The surface at stake here is built from loops. It offers a nanobody two prolines, a phenylalanine, a few aliphatic side chains, an aspartate and a good deal of exposed backbone. It belongs to the CapF C-terminal domain-containing protein (capsular polysaccharide assembling protein) from Candidate phyla bacteria, and the sequence used may be a single domain of it. Every structure and every outcome below was computed, not measured, so each effect on binding is a prediction.

Target sequence: MDGLTFGVVEKPVYVRRDDRGVFEELINTGRWESVIAGRMAEGAVMGHHYHHHTIVFFFLLEGRSRIITVDVDTKARHEYEIRAGQGFVFRPSEARAIIHREDVRFLMLKSHRFDPQAPDLIDYQVS

Starting nanobody: EVQLVESGGGVVQPGGSLRLSCVASRISVSRNTMAWYRQTPGNQRDWLATILARGDIYYADSVKGRFTVSRDNAKNTVYLQMNSLRPEDTALYYCRDNRGKYWGQGTLVTVSS

Backbone model:
């Protein structure tokens, strides 16, 4: 997995602006099997789980979110604020809550597709 | 040790209904993904349904529309309501948590015409 860095993604990897518009490369490392786009209202909360092996990249297109992580192995707890143009790469062991501070638009990429016969999703209340 | 105990099996005529129970110990059904499987002699276990801790439910095509999963968090129990039963539903039925790899004894359902 050369080049994949966990934690806050402060900005797109590459941005091109010209007279046609803007092109942004959000991430160019990792292997991704699922791409999700979504919108949520201010105050909505995502997460409260971790994984055994799935890596998740979350990226804000619009709005602001607070991210709280707890590593289930070490119990280390961290909080982050991210806004449009930023994201976060979660380690599988990082249980998380993503709390939207505004209406948001987002992308979420996952390294593994969901399998209901063998789900890689373990509920964990983050406070 | 995590322990899952299935019950509610029995003999029923085609078209009938049964409700199976899975009582859990040392694991919370409200905080863990739970699943139902069944097995006929000489075959692998077939997946039937999964309920995520947050409540999302998934069904195998073979039982969708006839079987319903639910749970009672106060009794730490997951249920499988089986309606419109057919002879091919005759099997030993098991529940399982997502973390565990061990199978219990199951509960036998026999649908006889």

Residues are numbered sequentially along each chain, not by an antibody scheme. On the target, the site comprises Y50, H52, F114, P116 to P119, L121 to D123 and Q125. In the starting model, the binder's framework residues Y37 and W47 sat at Q117, with W47 also against P116. From CDR2, T50 hydrogen-bonded to the backbone of P116, L52 lay against F114, and Y58 covered F114 and P116. From CDR3, N98 hydrogen-bonded to the backbone of P119. Each variant below is compared with the incumbent, the best design up to that point.

## R31T/L52F

The first variant changed CDR1 and CDR2 together, and it scored about level with the starting design, which stayed the incumbent. R31 had made only slight contact with the target's D123 and Q125; T31 rested on Q125. At position 52, the larger phenylalanine kept F114 and added P119 and L121. The extra contact area brought no computed gain, and the contacts do not explain why.

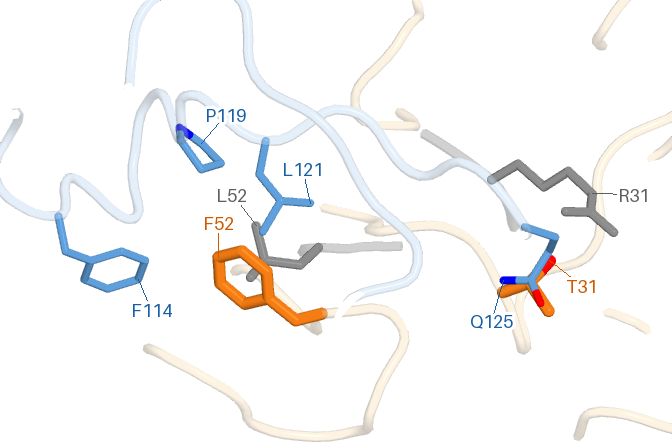
Close-up of L52F and R31T near target residues F114, P119, L121 and Q125, with the old side chains in gray, the new ones in orange and the target in blue. Throughout, dashed lines are the polar contacts of just the one model drawn; some don't hold up in repeat predictions, and the text doesn't count them.

## A53N

This CDR2 substitution scored far below the incumbent, which was kept. A53 had only grazed the target's D123. With N53, the model did not settle on a trustworthy placement, so there are no new contacts to interpret. Asparagine is bulkier and more polar than alanine, and either property may be unwelcome here.

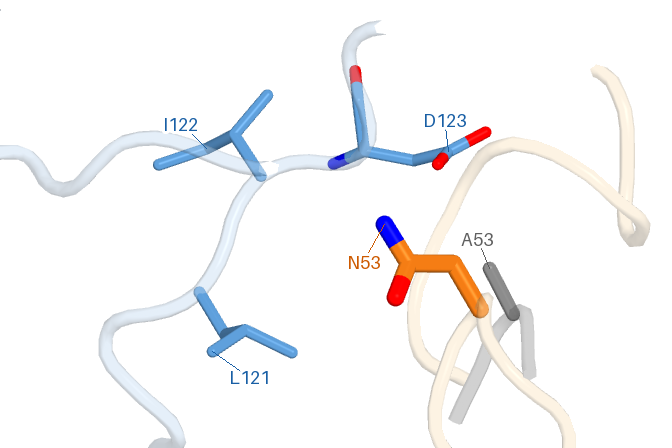
Close-up of A53N near target residues L121, I122 and D123.

## T33W

Here a small CDR1 residue became a large aromatic one. The variant ranked better and became the new incumbent. T33 had made little contact with the target's P119 and L121, whereas W33 lay against A118 and P119 and hydrogen-bonded to the backbone of P119. Nearby, R31 now formed a salt bridge with D123, and T50 gained contact with P119. Tryptophan's broad, nonpolar ring probably suits this proline-containing loop.

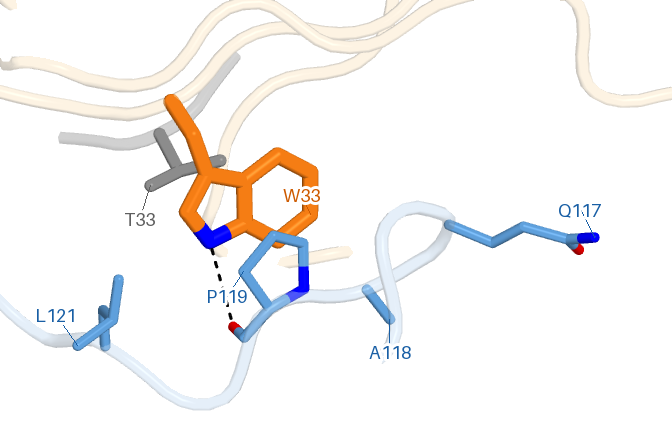
Close-up of T33W near target residues Q117, A118, P119 and L121.

## R31G/T50Y

This pair scored far below the incumbent, which was retained. R31 had been paired with the target's D123, and T50 had hydrogen-bonded to the backbone of P116 while touching P119. Neither replacement had a reliable modelled position. Glycine removes the positive charge and tyrosine adds bulk, but the pair cannot show which change mattered more.

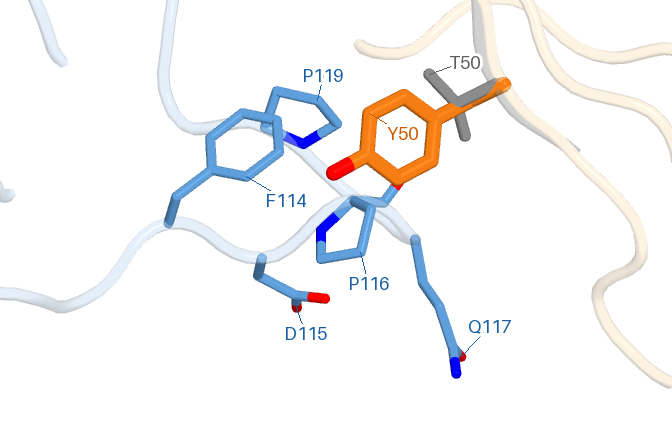
Close-up of T50Y, laid onto the earlier design's pose, near target residues F114, D115, P116, Q117 and P119.

## W33S/Y58W

Computed binding went down with this pair, and the incumbent stayed in place. S33 had no lasting contact with the target, so W33's contacts with A118 and P119 were gone. W58 still covered F114 and P116, as Y58 had. The binder also shifted, losing R31's salt bridge with D123 and T50's contact with P119. Serine's small size is a likely part of the problem, though the effect of W58 cannot be separated out.

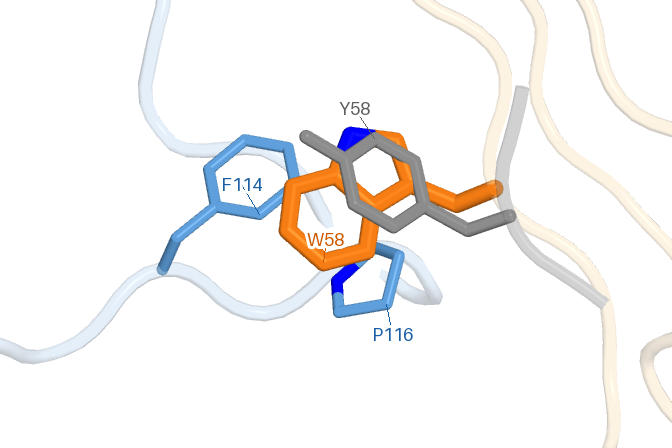
Close-up of Y58W near target residues F114 and P116.

## R31K/N98Y

One substitution in CDR1 and one in CDR3 left the score essentially unchanged, and the incumbent was not replaced. K31 kept the positive charge but made only faint contact with the target's D123, where R31 had formed a salt bridge. N98 had brushed L121; Y98 held no steady contact. Because the edits came together, a loss at one position could be hiding a gain at the other.

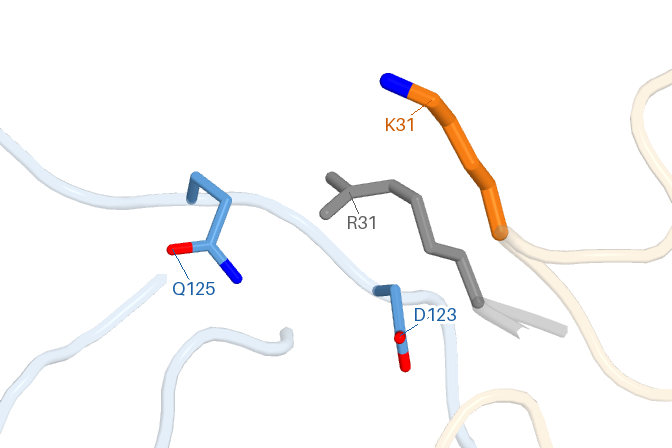
Close-up of R31K near target residues D123 and Q125.

## R31E

Reversing the charge at this CDR1 position ranked worse, so the incumbent remained. R31 had lain against the target's D123 in a salt bridge; E31 kept no steady contact with the target. The probable reason is simple: glutamate and aspartate are both negatively charged and repel each other.

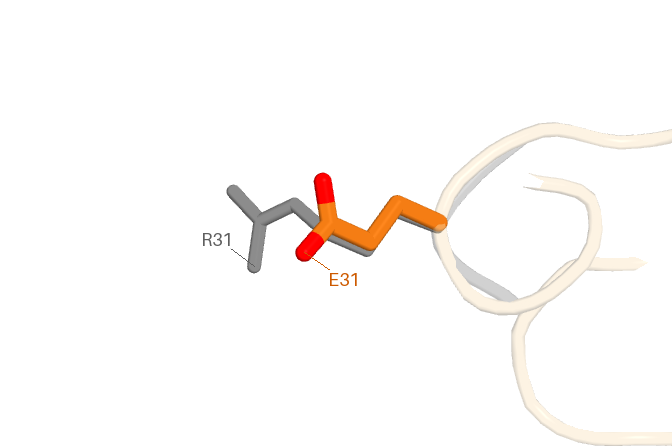
Close-up of R31E, with the old binder laid onto the new pose and no target residue close enough to be drawn.

## L52M/G100H

This pair, in CDR2 and CDR3, scored above the incumbent and took its place. M52 kept the contacts L52 had made with the target's F114 and P119. Neither G100 nor H100 touched the target steadily. The visible gains were elsewhere: W33 added a hydrogen bond to the backbone of L121, and N98 came to rest on I122. The contacts do not reveal which substitution was responsible.

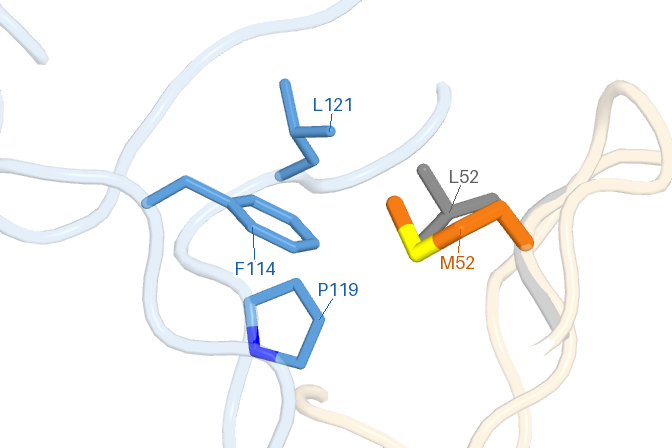
Close-up of L52M near target residues F114, P119 and L121.

## W33T/R99P

This variant was predicted to bind far more weakly, and the incumbent was kept. T33 held on to P119 but lost A118 and both backbone hydrogen bonds made by W33. R99 had rested on the target's I122, while P99 only skimmed H52. M52 gained L121, but R31 lost D123 altogether and N98 lost I122. The smaller side chain at 33 could account for much of this, but the pair alone does not prove it.

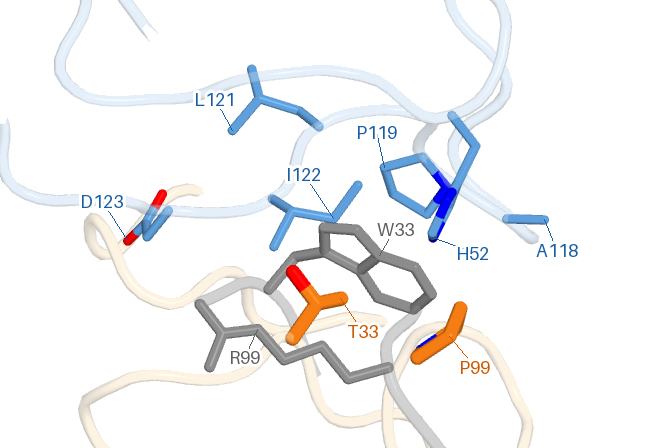
Close-up of W33T and R99P near target residues H52, A118, P119, L121, I122 and D123.

## N98P

With this single CDR3 substitution the score rose, and the variant became the new incumbent. N98 had rested on the target's I122. P98 kept that contact, and its backbone formed a hydrogen bond with H52. Proline's nonpolar side chain is a reasonable match for isoleucine.

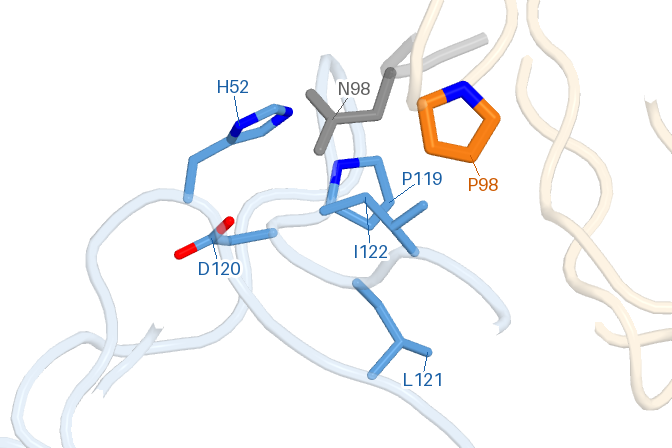
Close-up of N98P near target residues H52, P119, D120, L121 and I122.

## R31Q

Swapping arginine for glutamine in CDR1 ranked worse, leaving the incumbent unchanged. Q31 still lay against the target's D123, but the salt bridge was gone. Glutamine is polar yet uncharged, so the lost charge attraction is the likely cause.

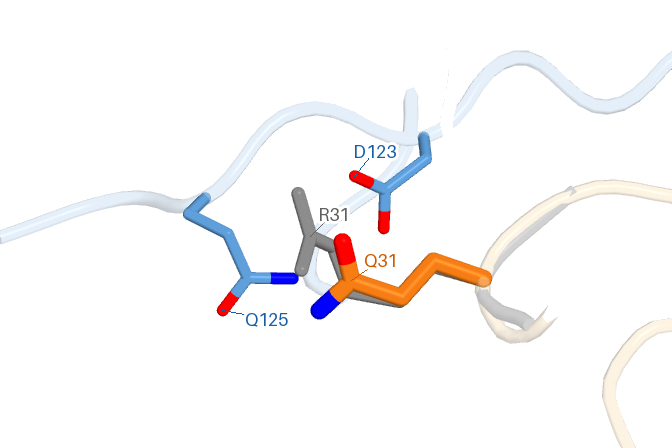
Close-up of R31Q near target residues D123 and Q125.

## W33T/R99G

This second pairing of W33T with a change at 99 scored far below the incumbent, which held its place. W33 had covered A118, P119 and L121 and hydrogen-bonded to the backbone of P119 and L121; T33 made only slight contact with P119 and D123. R99 had rested on I122, and G99 merely approached H52 and I122. The binder shifted, and both R31 and N32 lost their bonds to D123. The loss of side-chain bulk at both positions probably contributed.

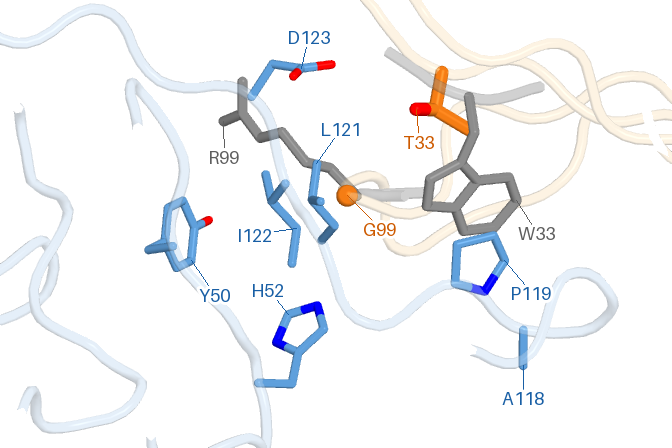
Close-up of W33T and R99G near target residues Y50, H52, A118, P119, L121, I122 and D123.

## Y58T

Computed binding fell with this CDR2 substitution, so the incumbent carried on. Y58 had covered the target's F114 and P116; T58 reached only P116. Threonine lacks the aromatic ring, which probably explains the lost contact with F114.

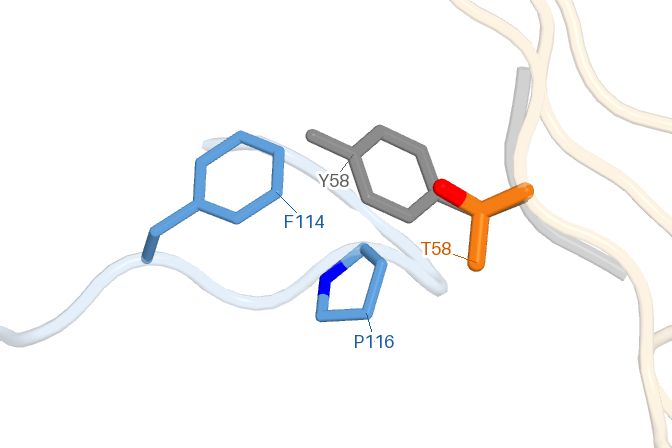
Close-up of Y58T near target residues F114 and P116.

## W33T

Tested alone, this substitution ranked far worse, and the incumbent stayed. T33 kept P119 but lost A118, L121 and the two backbone hydrogen bonds. The binder shifted, costing R31 and N32 their contacts with D123. New contacts from M52 to L121, P98 to A118 and R99 to H52 did not make up for it. Tryptophan's size and aromatic surface seem hard to replace here, even with R99 intact.

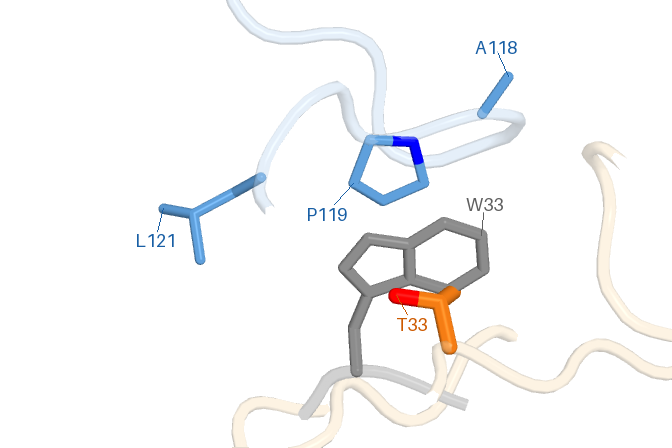
Close-up of W33T near target residues A118, P119 and L121.

## M52I

This CDR2 substitution left the variant far below the incumbent, which was kept. M52 had lain against the target's F114 and P119, while I52 had no dependable modelled position. Both side chains are nonpolar, so polarity cannot be the reason; isoleucine's branched, less flexible shape may be.

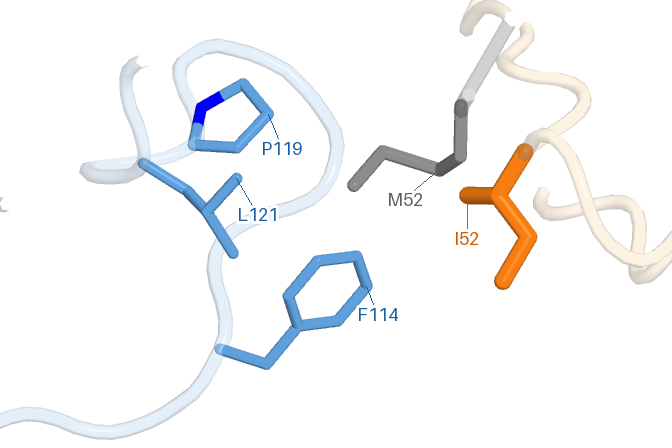
Close-up of M52I near target residues F114, P119 and L121.

## Y58R

Arginine in place of this CDR2 tyrosine was predicted to bind far more weakly, and the incumbent held. Y58 had covered F114 and P116; R58 could not be placed with confidence. A charged side chain is probably a poor substitute for an aromatic ring beside phenylalanine and proline.

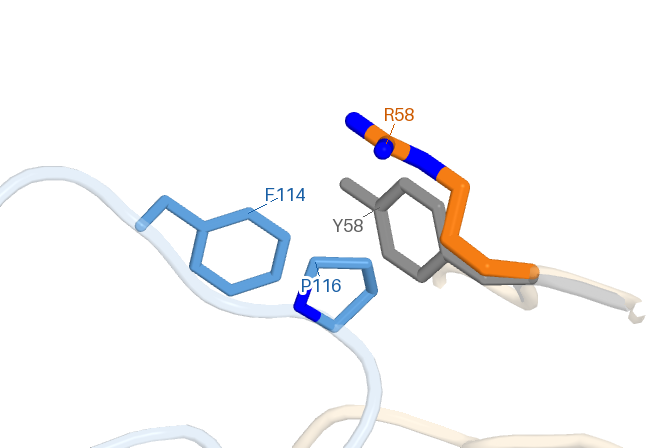
Close-up of Y58R, laid onto the earlier design's pose, near target residues F114 and P116.

## N32A/T50M

The last variant paired a CDR1 change with a CDR2 change. It scored far below the incumbent, which was not replaced. N32 had hydrogen-bonded to the backbone of the target's D123, and T50 to that of P116. Neither A32 nor M50 had a reliable position. Both new side chains are nonpolar and cannot make those bonds, though the two losses cannot be weighed separately.

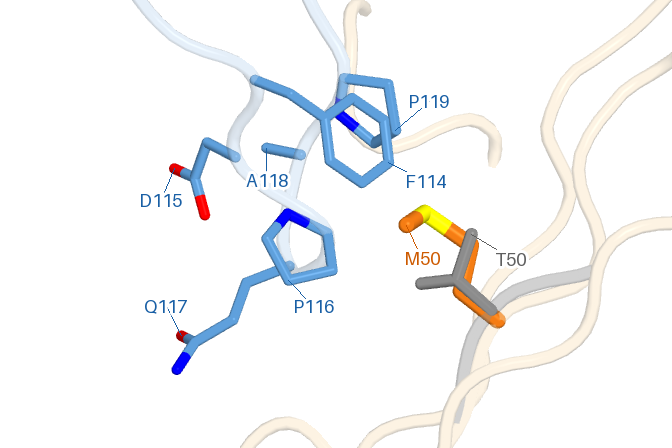
Close-up of T50M, laid onto the earlier design's pose, near target residues F114, D115, P116, Q117, A118 and P119.

## What this target wants from a binder

The overall best was the N98P variant, which carries T33W, L52M, N98P and G100H relative to the start. It ranked far better than the starting design.

Final nanobody: EVQLVESGGGVVQPGGSLRLSCVASRISVSRNWMAWYRQTPGNQRDWLATIMARGDIYYADSVKGRFTVSRDNAKNTVYLQMNSLRPEDTALYYCRDPRHKYWGQGTLVTVSS

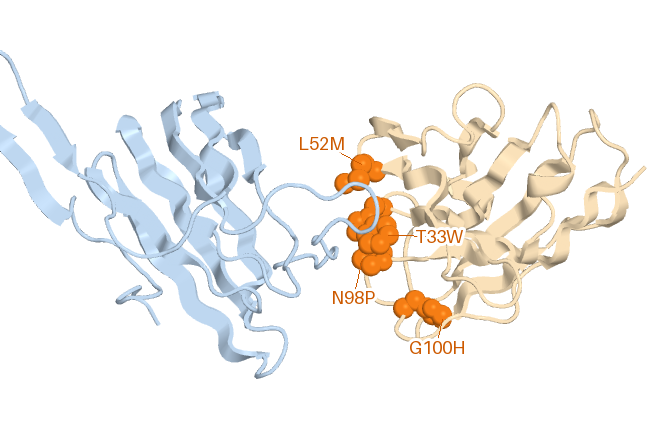
The whole final complex, with the target in pale blue, the binder in pale orange and the side chains that differ from the start shown as orange spheres.

The predictions favor a large aromatic residue at 33, set against A118, P119 and L121. Tryptophan improved the score when it arrived, and every variant that replaced it lost ground, including the one that changed nothing else. Position 58 also appears to want an aromatic side chain for F114 and P116: threonine ranked worse and arginine far worse. Tryptophan there kept both contacts but was tried only alongside W33S, so it remains an open question.

Position 31 favors a positive charge facing D123 once W33 is in place. Glutamine and glutamate each ranked worse alone; lysine held level, but only alongside N98Y. At 52, a flexible nonpolar side chain looks suitable. Methionine arrived in a better-ranked pair, and isoleucine then ranked far worse, so being nonpolar is not enough.

At 98, proline improved on asparagine, resting on I122 while its backbone bonded to H52. N32 and T50 are best left as small polar residues that hydrogen-bond to the target's backbone, though this advice rests on paired changes. A53 is best kept small, judging by its one substitution. The roles of R99 and H100 are unresolved, since neither position was changed alone.